# Mutating a minibinder against Moorella VapC

The target is the tRNA(fMet)-specific endonuclease VapC from Moorella.

Target sequence: MGDQKTNHIKNYVLDSYALLCYLKDEHGAEIVKELLYEARDGTVNLYLSWINLGETYYIIQREKGKELAAAAVDLIMAWPVRLSEPSAKQVLAAGDIKAKYPISYADAFAVSLARELNAYLVSGDPEFDVLPEEVIKIKPLPRKKETY

Starting binder sequence: MELTEKEEFELLLEEAEEVAKKSPKFMRIFREIIALLEENKKKADSEEAYSKVERNWEFVLDNLIYNYEKELEEAQ

Folding the sequences together gives this model.
Amino acid sequence: MGDQKTNHIKNYVLDSYALLCYLKDEHGAEIVKELLYEARDGTVNLYLSWINLGETYYIIQREKGKELAAAAVDLIMAWPVRLSEPSAKQVLAAGDIKAKYPISYADAFAVSLARELNAYLVSGDPEFDVLPEEVIKIKPLPRKKETY
Amino acid sequence: MELTEKEEFELLLEEAEEVAKKSPKFMRIFREIIALLEENKKKADSEEAYSKVERNWEFVLDNLIYNYEKELEEAQ
Repeated sequence: MGDQKTNHIKNYVLDSYALLCYLKDEHGAEIVKELLYEARDGTVNLYLSWINLGETYYIIQREKGKELAAAAVDLIMAWPVRLSEPSAKQVLAAGDIKAKYPISYADAFAVSLARELNAYLVSGDPEFDVLPEEVIKIKPLPRKKETY
Repeated sequence: MELTEKEEFELLLEEAEEVAKKSPKFMRIFREIIALLEENKKKADSEEAYSKVERNWEFVLDNLIYNYEKELEEAQ
């Protein structure tokens, strides 16, 4: 009997909120850092959809230019994070979520991946508040406060 | 005599740079780390914020070193 067979390694999906939280050193960056260390140590599994990596890329490109955006992608590709290319099944599952809930299509891909993997979605994006717990489980990050 | 957090970060940065010198692939990654780190430091408006950037970015430097060591092991 191997103890590894009964070990429950949790699955987590990062979205663009989580990536930007870490890359921009915002509130909750420490939570993402700890998950990255845990993933490298093999005590959790981290996943990221290419859709949400692409979202991170264009956000950084808009704010800081293409060279820094490309650097961020290269950096993330070296992380202990499994990048997922969305399958046709995931695309249609994301569509089912998007049709029912007022969230962005990119967010729907993060939800679809998390559901497929039975994973927690790591985010502080308030868009996910409309989703009930039976649709998605959230590992929360602190939220950015808006100022006038 | 104990090292400060800043001295610990500087030692880690030196180690990552030494690793980076061992191949063009790791040197490119190191330069990208530095570029992004410097962007975050520009935003820091206090000594506390500056130190926080360095603490959070320890993983990125550690991971460069770790990935290099993994590649050496896999090549044997």

Every structure and binding outcome here is a prediction, with no experimental measurement behind it.

## 1. Glu39→Asp/Lys43→Met/Phe59→Tyr

Applied to the starting binder, our first parent (the best design so far), Glu39→Asp/Lys43→Met/Phe59→Tyr is predicted to strongly disfavor binding. In the parent, Glu39 forms a salt bridge with target Lys64, Lys43 hydrogen-bonds to the backbone of target Lys24, and Phe59 nestles among target Lys33, Leu36, Tyr37, Trp79 and Pro80. A shorter acid, a lost amine and an added hydroxyl could each do harm, but the candidate cannot be placed reliably enough to tell.

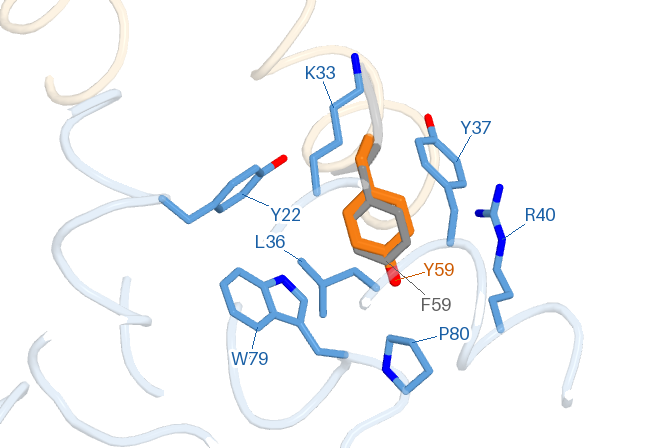
Phe59→Tyr, with the old side chain gray, the new one orange, and target residues including Tyr37, Trp79 and Pro80 blue. Here and below, any dashes link polar atoms that lie close in one sampled model; the text counts only contacts that most of the models share.

## 2. Glu32→Lys/Leu36→Glu/Lys43→Ile

For Glu32→Lys/Leu36→Glu/Lys43→Ile, the prediction is a large impairment. Binder Lys32 and Glu36 gain salt bridges to target Asp74 and Lys64, respectively. However, the leucine's packing against target Leu68, Ala71 and Ala72 disappears, as do binder Glu39's salt bridge and Lys43's hydrogen bond. The new charge pairs apparently cannot repay these losses.

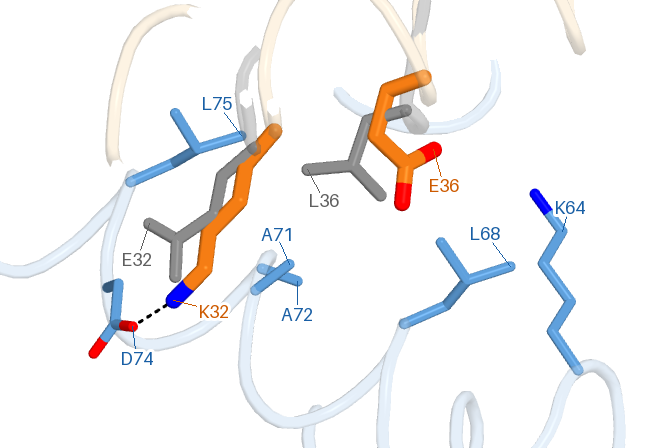
Leu36→Glu and Glu32→Lys beside target Lys64, Leu68, Ala71 and Asp74.

## 3. Phe59→Leu/Asp62→Glu/Tyr66→Glu

In this model, Phe59→Leu/Asp62→Glu/Tyr66→Glu appears to leave the binder far worse at binding. The parent's Asp62 hydrogen-bonds to target Tyr37, and its Tyr66 rests against target Arg40. Removing two aromatic rings plausibly costs packing surface, though no dependable complex emerges to show it.

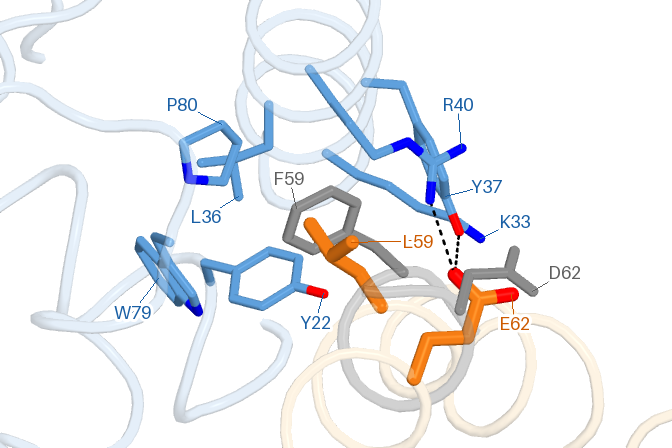
Phe59→Leu and Asp62→Glu near target Tyr37, Arg40 and Trp79.

## 4. Asn56→Ala

The binder with Asn56→Ala is expected to bind less avidly than the parent. Alanine keeps the backbone hydrogen bond to target Tyr22 but cannot reproduce the side-chain bond to target Asp25. This single mutation suggests that the asparagine's amide makes a useful contact.

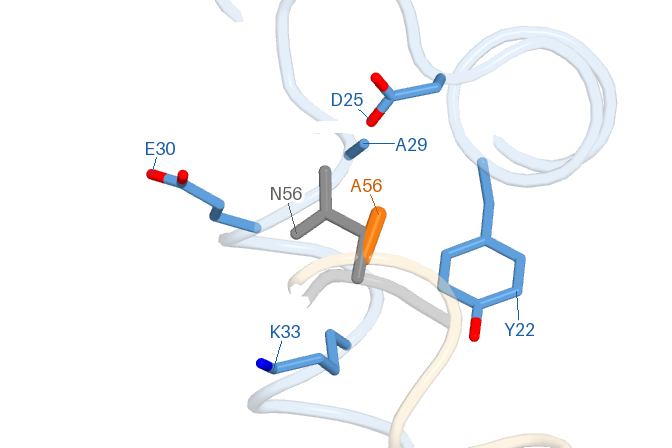
Asn56→Ala beside target Tyr22, Asp25 and Ala29.

## 5. Trp57→Gln

With Trp57→Gln, predicted binding roughly holds, and the parent is kept. The tryptophan lies against target Leu23 and Leu75, whereas glutamine hydrogen-bonds to target Tyr22. Binder Leu36 meanwhile leaves target Leu68, Ala71 and Ala72 for Leu23. The large ring seems dispensable, perhaps because the new contacts compensate.

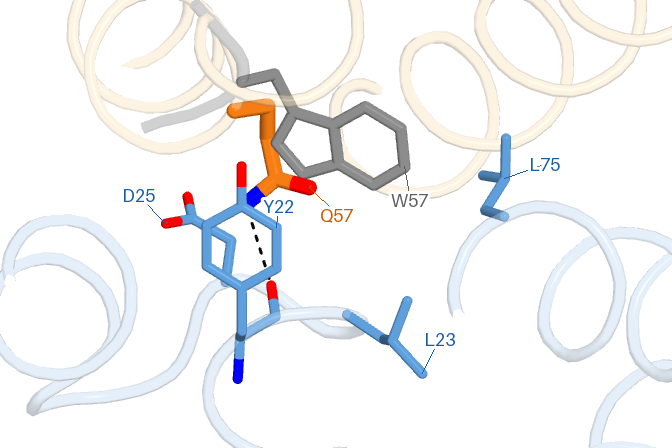
Trp57→Gln with target Tyr22, Leu23 and Leu75.

## 6. Ala35→Thr

When you put Ala35→Thr into the binder, computed affinity stays about the same. Either side chain only grazes target Leu68, so there is little to gain or lose. The mutation is not carried forward.

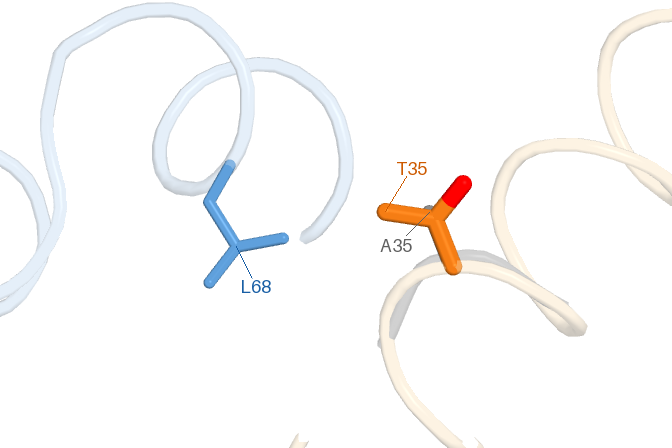
Ala35→Thr next to target Leu68.

## 7. Ala35→Val/Glu39→Arg/Phe59→Leu

Applied to the parent, Ala35→Val/Glu39→Arg/Phe59→Leu heavily disfavors modelled binding. With no trustworthy complex, we must reason from the parent. Arginine puts a positive charge where an acid pairs with target Lys64, and leucine offers less surface than phenylalanine to the patch around target Trp79. Either could be responsible, and valine's effect cannot be separated out.

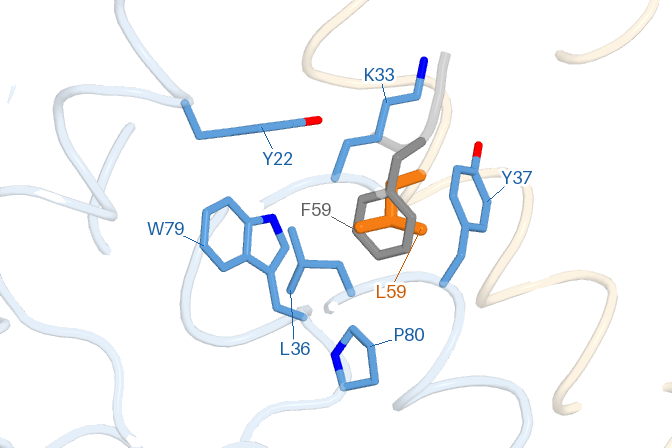
Phe59→Leu among target Leu36, Tyr37, Trp79 and Pro80.

## 8. Ala35→Val/Leu36→Tyr/Trp57→Met

For Ala35→Val/Leu36→Tyr/Trp57→Met, the prediction is an improvement, and this candidate becomes the parent. Binder Tyr36 retains the leucine's contacts with target Leu68, Ala71 and Ala72, reaches Leu23 and Leu75 too, and hydrogen-bonds to the backbone of Leu68. Binder Val35 and Met57 merely brush the target.

The tyrosine thus covers the two target leucines that binder Trp57 gives up. Its broad ring and polar tip make it a plausible source of the gain, but no candidate tests it alone.

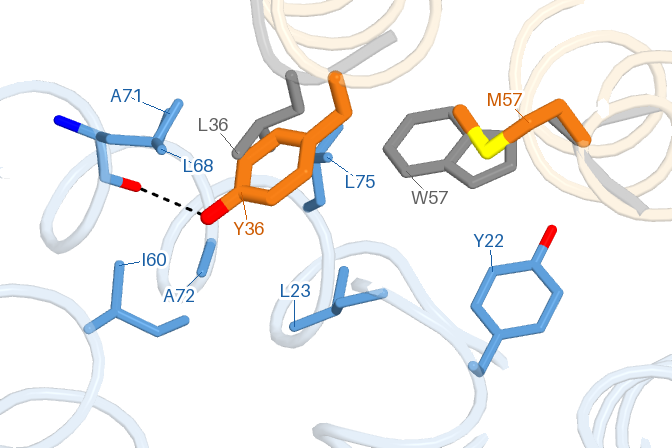
Leu36→Tyr and Trp57→Met with target Tyr22, Leu23, Leu68 and Leu75.

## 9. Asn56→Asp

In this model, Asn56→Asp appears to make the binder much worse at binding. The parent's asparagine hydrogen-bonds to target Asp25 and touches target Ala29. Aspartate has nearly the same shape but replaces a hydrogen-bond donor with a negative charge. Repulsion from Asp25 is the likely cause, although the candidate's placement is uncertain, and would explain why the penalty exceeds alanine's.

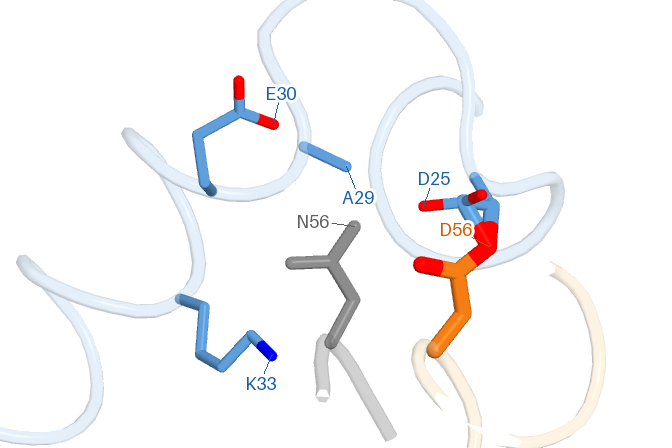
Asn56→Asp near target Asp25, Ala29 and Glu30.

## 10. Lys43→His

The binder with Lys43→His is expected to bind far less avidly than the parent. Histidine loses the hydrogen bond to the backbone of target Lys24 and lies against target Lys64 instead. Elsewhere, binder Arg28 loses its salt bridge to target Asp74, and binder Glu39 approaches the similarly charged target Glu67. Such scattered changes suggest that lysine's long reach helps position the whole helix.

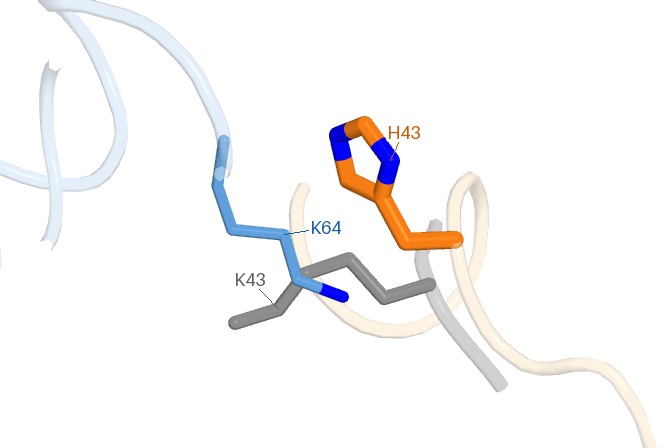
Lys43→His beside target Lys64, with the old binder laid onto the new pose.

## 11. Lys52→Asn/Arg55→Glu/Glu58→Met

With Lys52→Asn/Arg55→Glu/Glu58→Met, predicted binding worsens sharply. In the parent, Lys52 pairs with target Asp25, Arg55 has a backbone hydrogen bond with target Lys33, and Glu58 skims target Tyr37. Removing positive charge near Asp25 may be the problem, but the new contacts cannot be read with confidence.

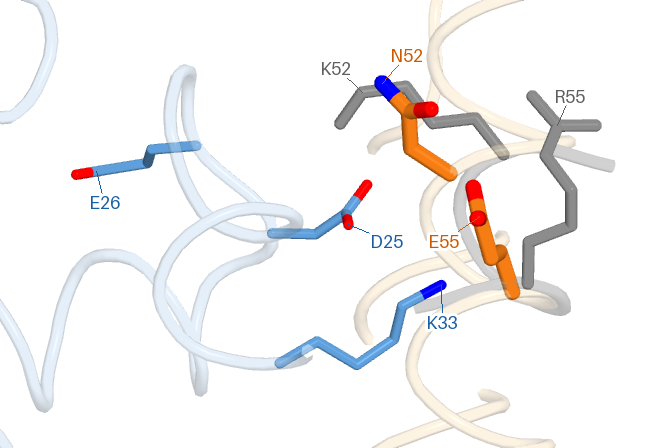
Lys52→Asn and Arg55→Glu, laid onto the parent's pose, near target Asp25, Glu26 and Lys33.

## 12. Glu32→Lys/Tyr36→Asp/Phe59→Asp

When you put Glu32→Lys/Tyr36→Asp/Phe59→Asp into the binder, computed affinity falls steeply, and no convincing complex forms. Lysine could pair with target Asp74, but two well-packed rings become small acids. Burying a charge against nonpolar surface means stripping away its water for little return, which probably hurts at both sites.

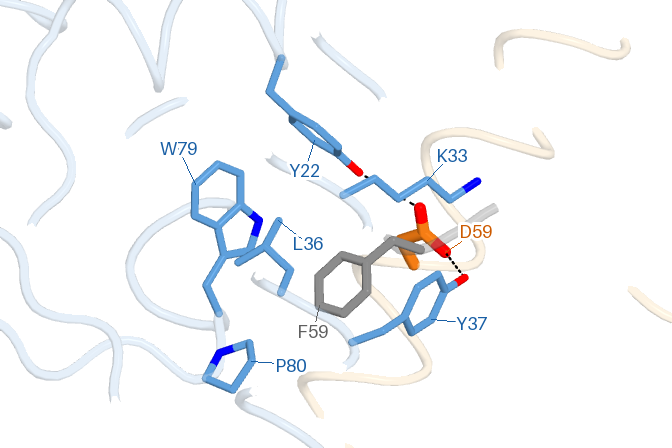
Phe59→Asp among target Leu36, Tyr37, Trp79 and Pro80.

## 13. Glu58→Ile

Applied to the parent, Glu58→Ile is predicted to strongly disfavor binding. Local contacts do not explain this: glutamate hardly meets target Tyr37, and isoleucine has no consistent partner. On the binder's other contact helix, Arg28 loses target Asp74 and Glu39 nears target Glu67, as in candidate 10, so the effect may be indirect.

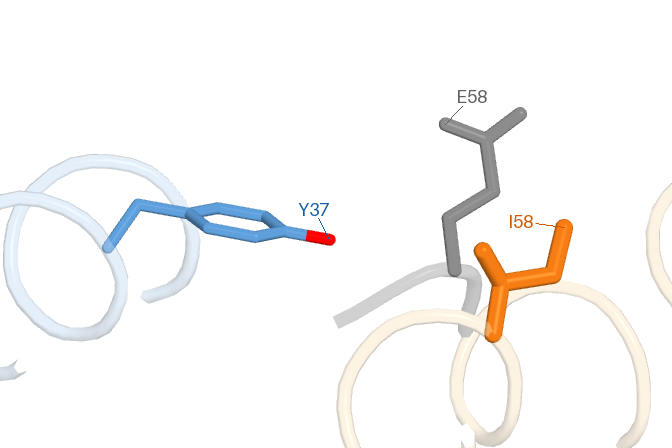
Glu58→Ile beside target Tyr37.

## 14. Asn56→Tyr/Glu58→Val/Asp62→Ser

For Asn56→Tyr/Glu58→Val/Asp62→Ser, the prediction is a severe impairment. A bulky ring replaces the amide bonded to target Asp25, serine may fall short of target Tyr37, and binder position 58 again becomes branched and nonpolar. Without a reliable structure, all three remain suspects.

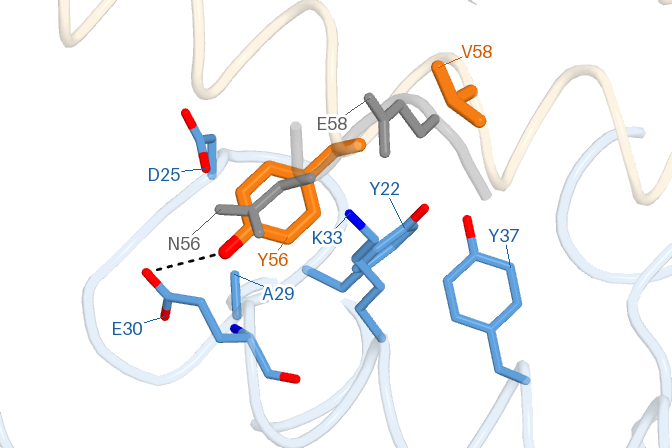
Asn56→Tyr and Glu58→Val with target Tyr22, Asp25 and Tyr37.

## 15. Tyr36→Glu/Asn40→Asp/Glu58→Gln

In this model, Tyr36→Glu/Asn40→Asp/Glu58→Gln appears to leave binding far weaker and the binder's position unresolved. Glutamate is probably a poor substitute for a ring among the target's leucines. Binder Asn40 hydrogen-bonds to the backbone of target Leu23 and touches target Asp25, so aspartate there risks both a lost bond and repulsion.

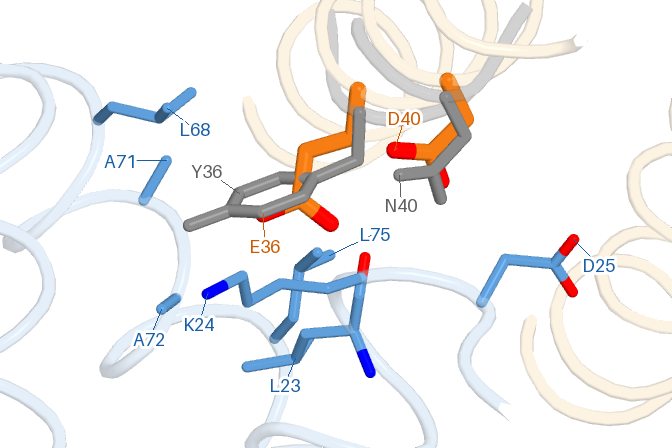
Tyr36→Glu and Asn40→Asp, laid onto the parent's pose, near target Leu23, Asp25, Leu68 and Leu75.

## 16. Glu32→Gln/Val35→Asp/Tyr66→Arg

The binder with Glu32→Gln/Val35→Asp/Tyr66→Arg is expected to bind much less avidly than the parent. Glutamine replaces a like-charge encounter with a hydrogen bond to target Asp74, which looks helpful. But binder Asp35 finds no lasting contact, and binder Arg66 brings a positive charge against target Arg40. These new charges may outweigh any benefit.

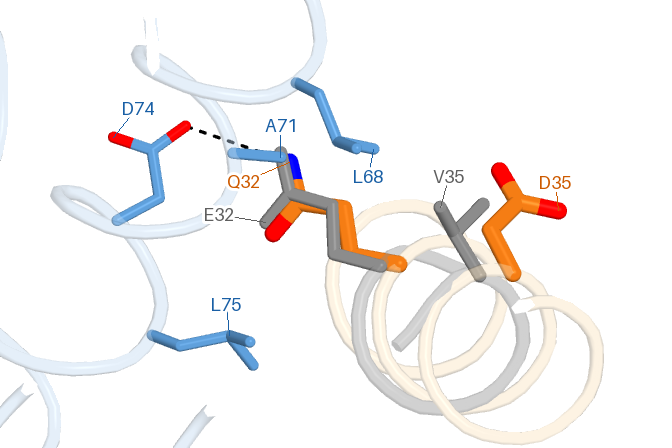
Glu32→Gln and Val35→Asp beside target Leu68, Ala71 and Asp74.

## 17. Phe59→Trp

With Phe59→Trp, predicted binding worsens greatly. Phenylalanine fits among target Leu36, Tyr37, Trp79 and Pro80, while the tryptophan candidate finds no well-defined placement. The site may lack room for the larger ring. Tyrosine, leucine and aspartate here also accompany large losses, though always alongside other mutations, which suggests a preference for phenylalanine's particular shape.

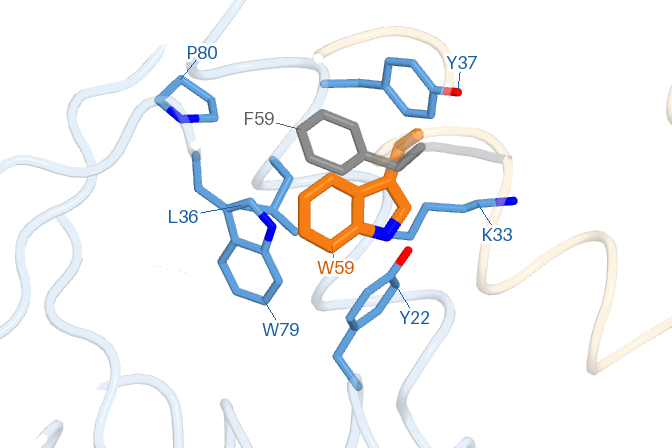
Phe59→Trp, laid onto the parent's pose, among target Leu36, Tyr37, Trp79 and Pro80.

## 18. Glu32→Val

When you put Glu32→Val into the binder, computed affinity rises, and this candidate becomes the parent. Glutamate touches target Ala71 and Leu75 but sits close to the negative Asp74. Valine removes that conflict and extends the packing to target Leu68 and Ala72. Binder Ile29 and Val35 also gain contacts, although binder Asp62 lets go of target Tyr37.

The position seems suited to a compact nonpolar residue. Lysine and glutamine also remove the acid, but their accompanying mutations prevent a fair comparison.

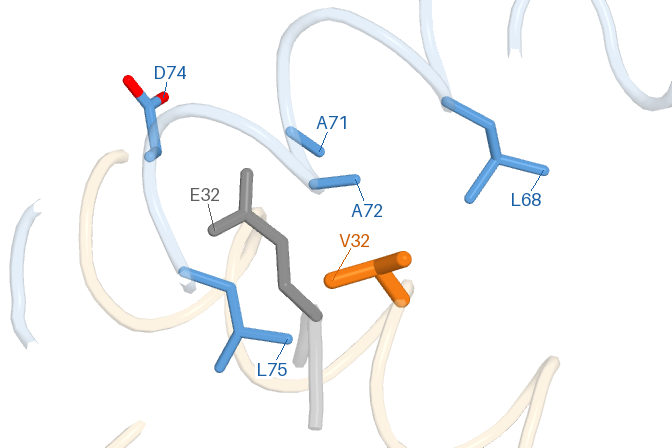
Glu32→Val with target Leu68, Ala71, Ala72, Asp74 and Leu75.

## 19. Val32→Leu/Asn56→His/Tyr66→Gln

Applied to the parent, Val32→Leu/Asn56→His/Tyr66→Gln strongly disfavors modelled binding. Leucine misses target Leu68, and binder Ile33 and Val35 lose packing too. Histidine still touches target Asp25 but no longer hydrogen-bonds to it, bonding to the backbone of target Tyr22 instead. Glutamine stays against target Arg40. The looser packing and the lost Asp25 bond may both contribute.

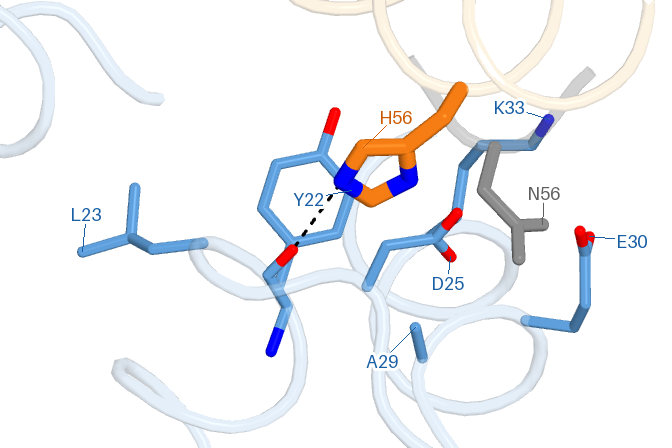
Asn56→His near target Tyr22, Asp25, Ala29 and Glu30.

## The final design and what the target wants

The best design overall is candidate 18, which carries Glu32→Val/Ala35→Val/Leu36→Tyr/Trp57→Met and is predicted to bind far better than the starting binder.

Final binder sequence: MELTEKEEFELLLEEAEEVAKKSPKFMRIFRVIIVYLEENKKKADSEEAYSKVERNMEFVLDNLIYNYEKELEEAQ

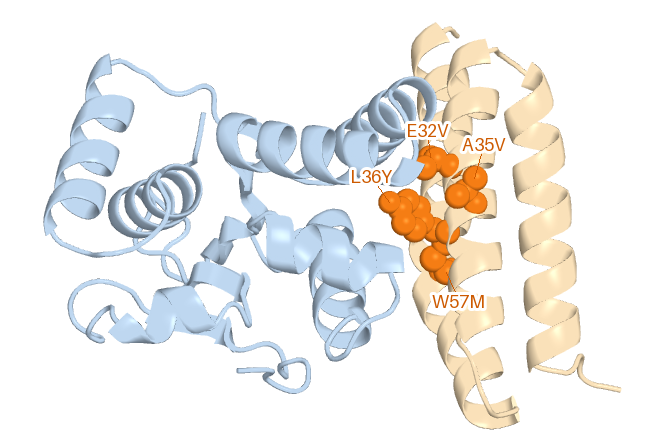
The final complex, with the target pale blue, the binder pale orange, and side chains that differ from the start as orange spheres.

The predictions favor covering two largely nonpolar patches. At the first, compact binder Val32 meets target Leu68, Ala71, Ala72 and Leu75, supported by binder Ile29, Ile33, Val35 and Tyr36. In the final complex, that tyrosine lies against target Leu23 and Lys64. The second patch, formed by target Leu36, Tyr37, Trp79 and Pro80, favors phenylalanine at binder position 59.

Around these patches, the predictions favor hydrogen-bond donors and positive charge facing target residues 23 to 25. Single mutations support binder Lys43 and Asn56, while the case for binder Asn40 and Lys52 rests on contacts and combined mutations. The same weaker evidence supports binder Glu39 opposite target Lys64, and binder Asp62 and Tyr66 beside target Arg40.

The predictions argue against acids at binder positions 32 and 56, and probably at 36 and 40, as well as against resizing Phe59. Positive charges facing target Lys64 or Arg40 also look risky. Binder positions 35 and 57 tolerate some change, but Glu58 shows that a residue with almost no target contact can still be costly to replace.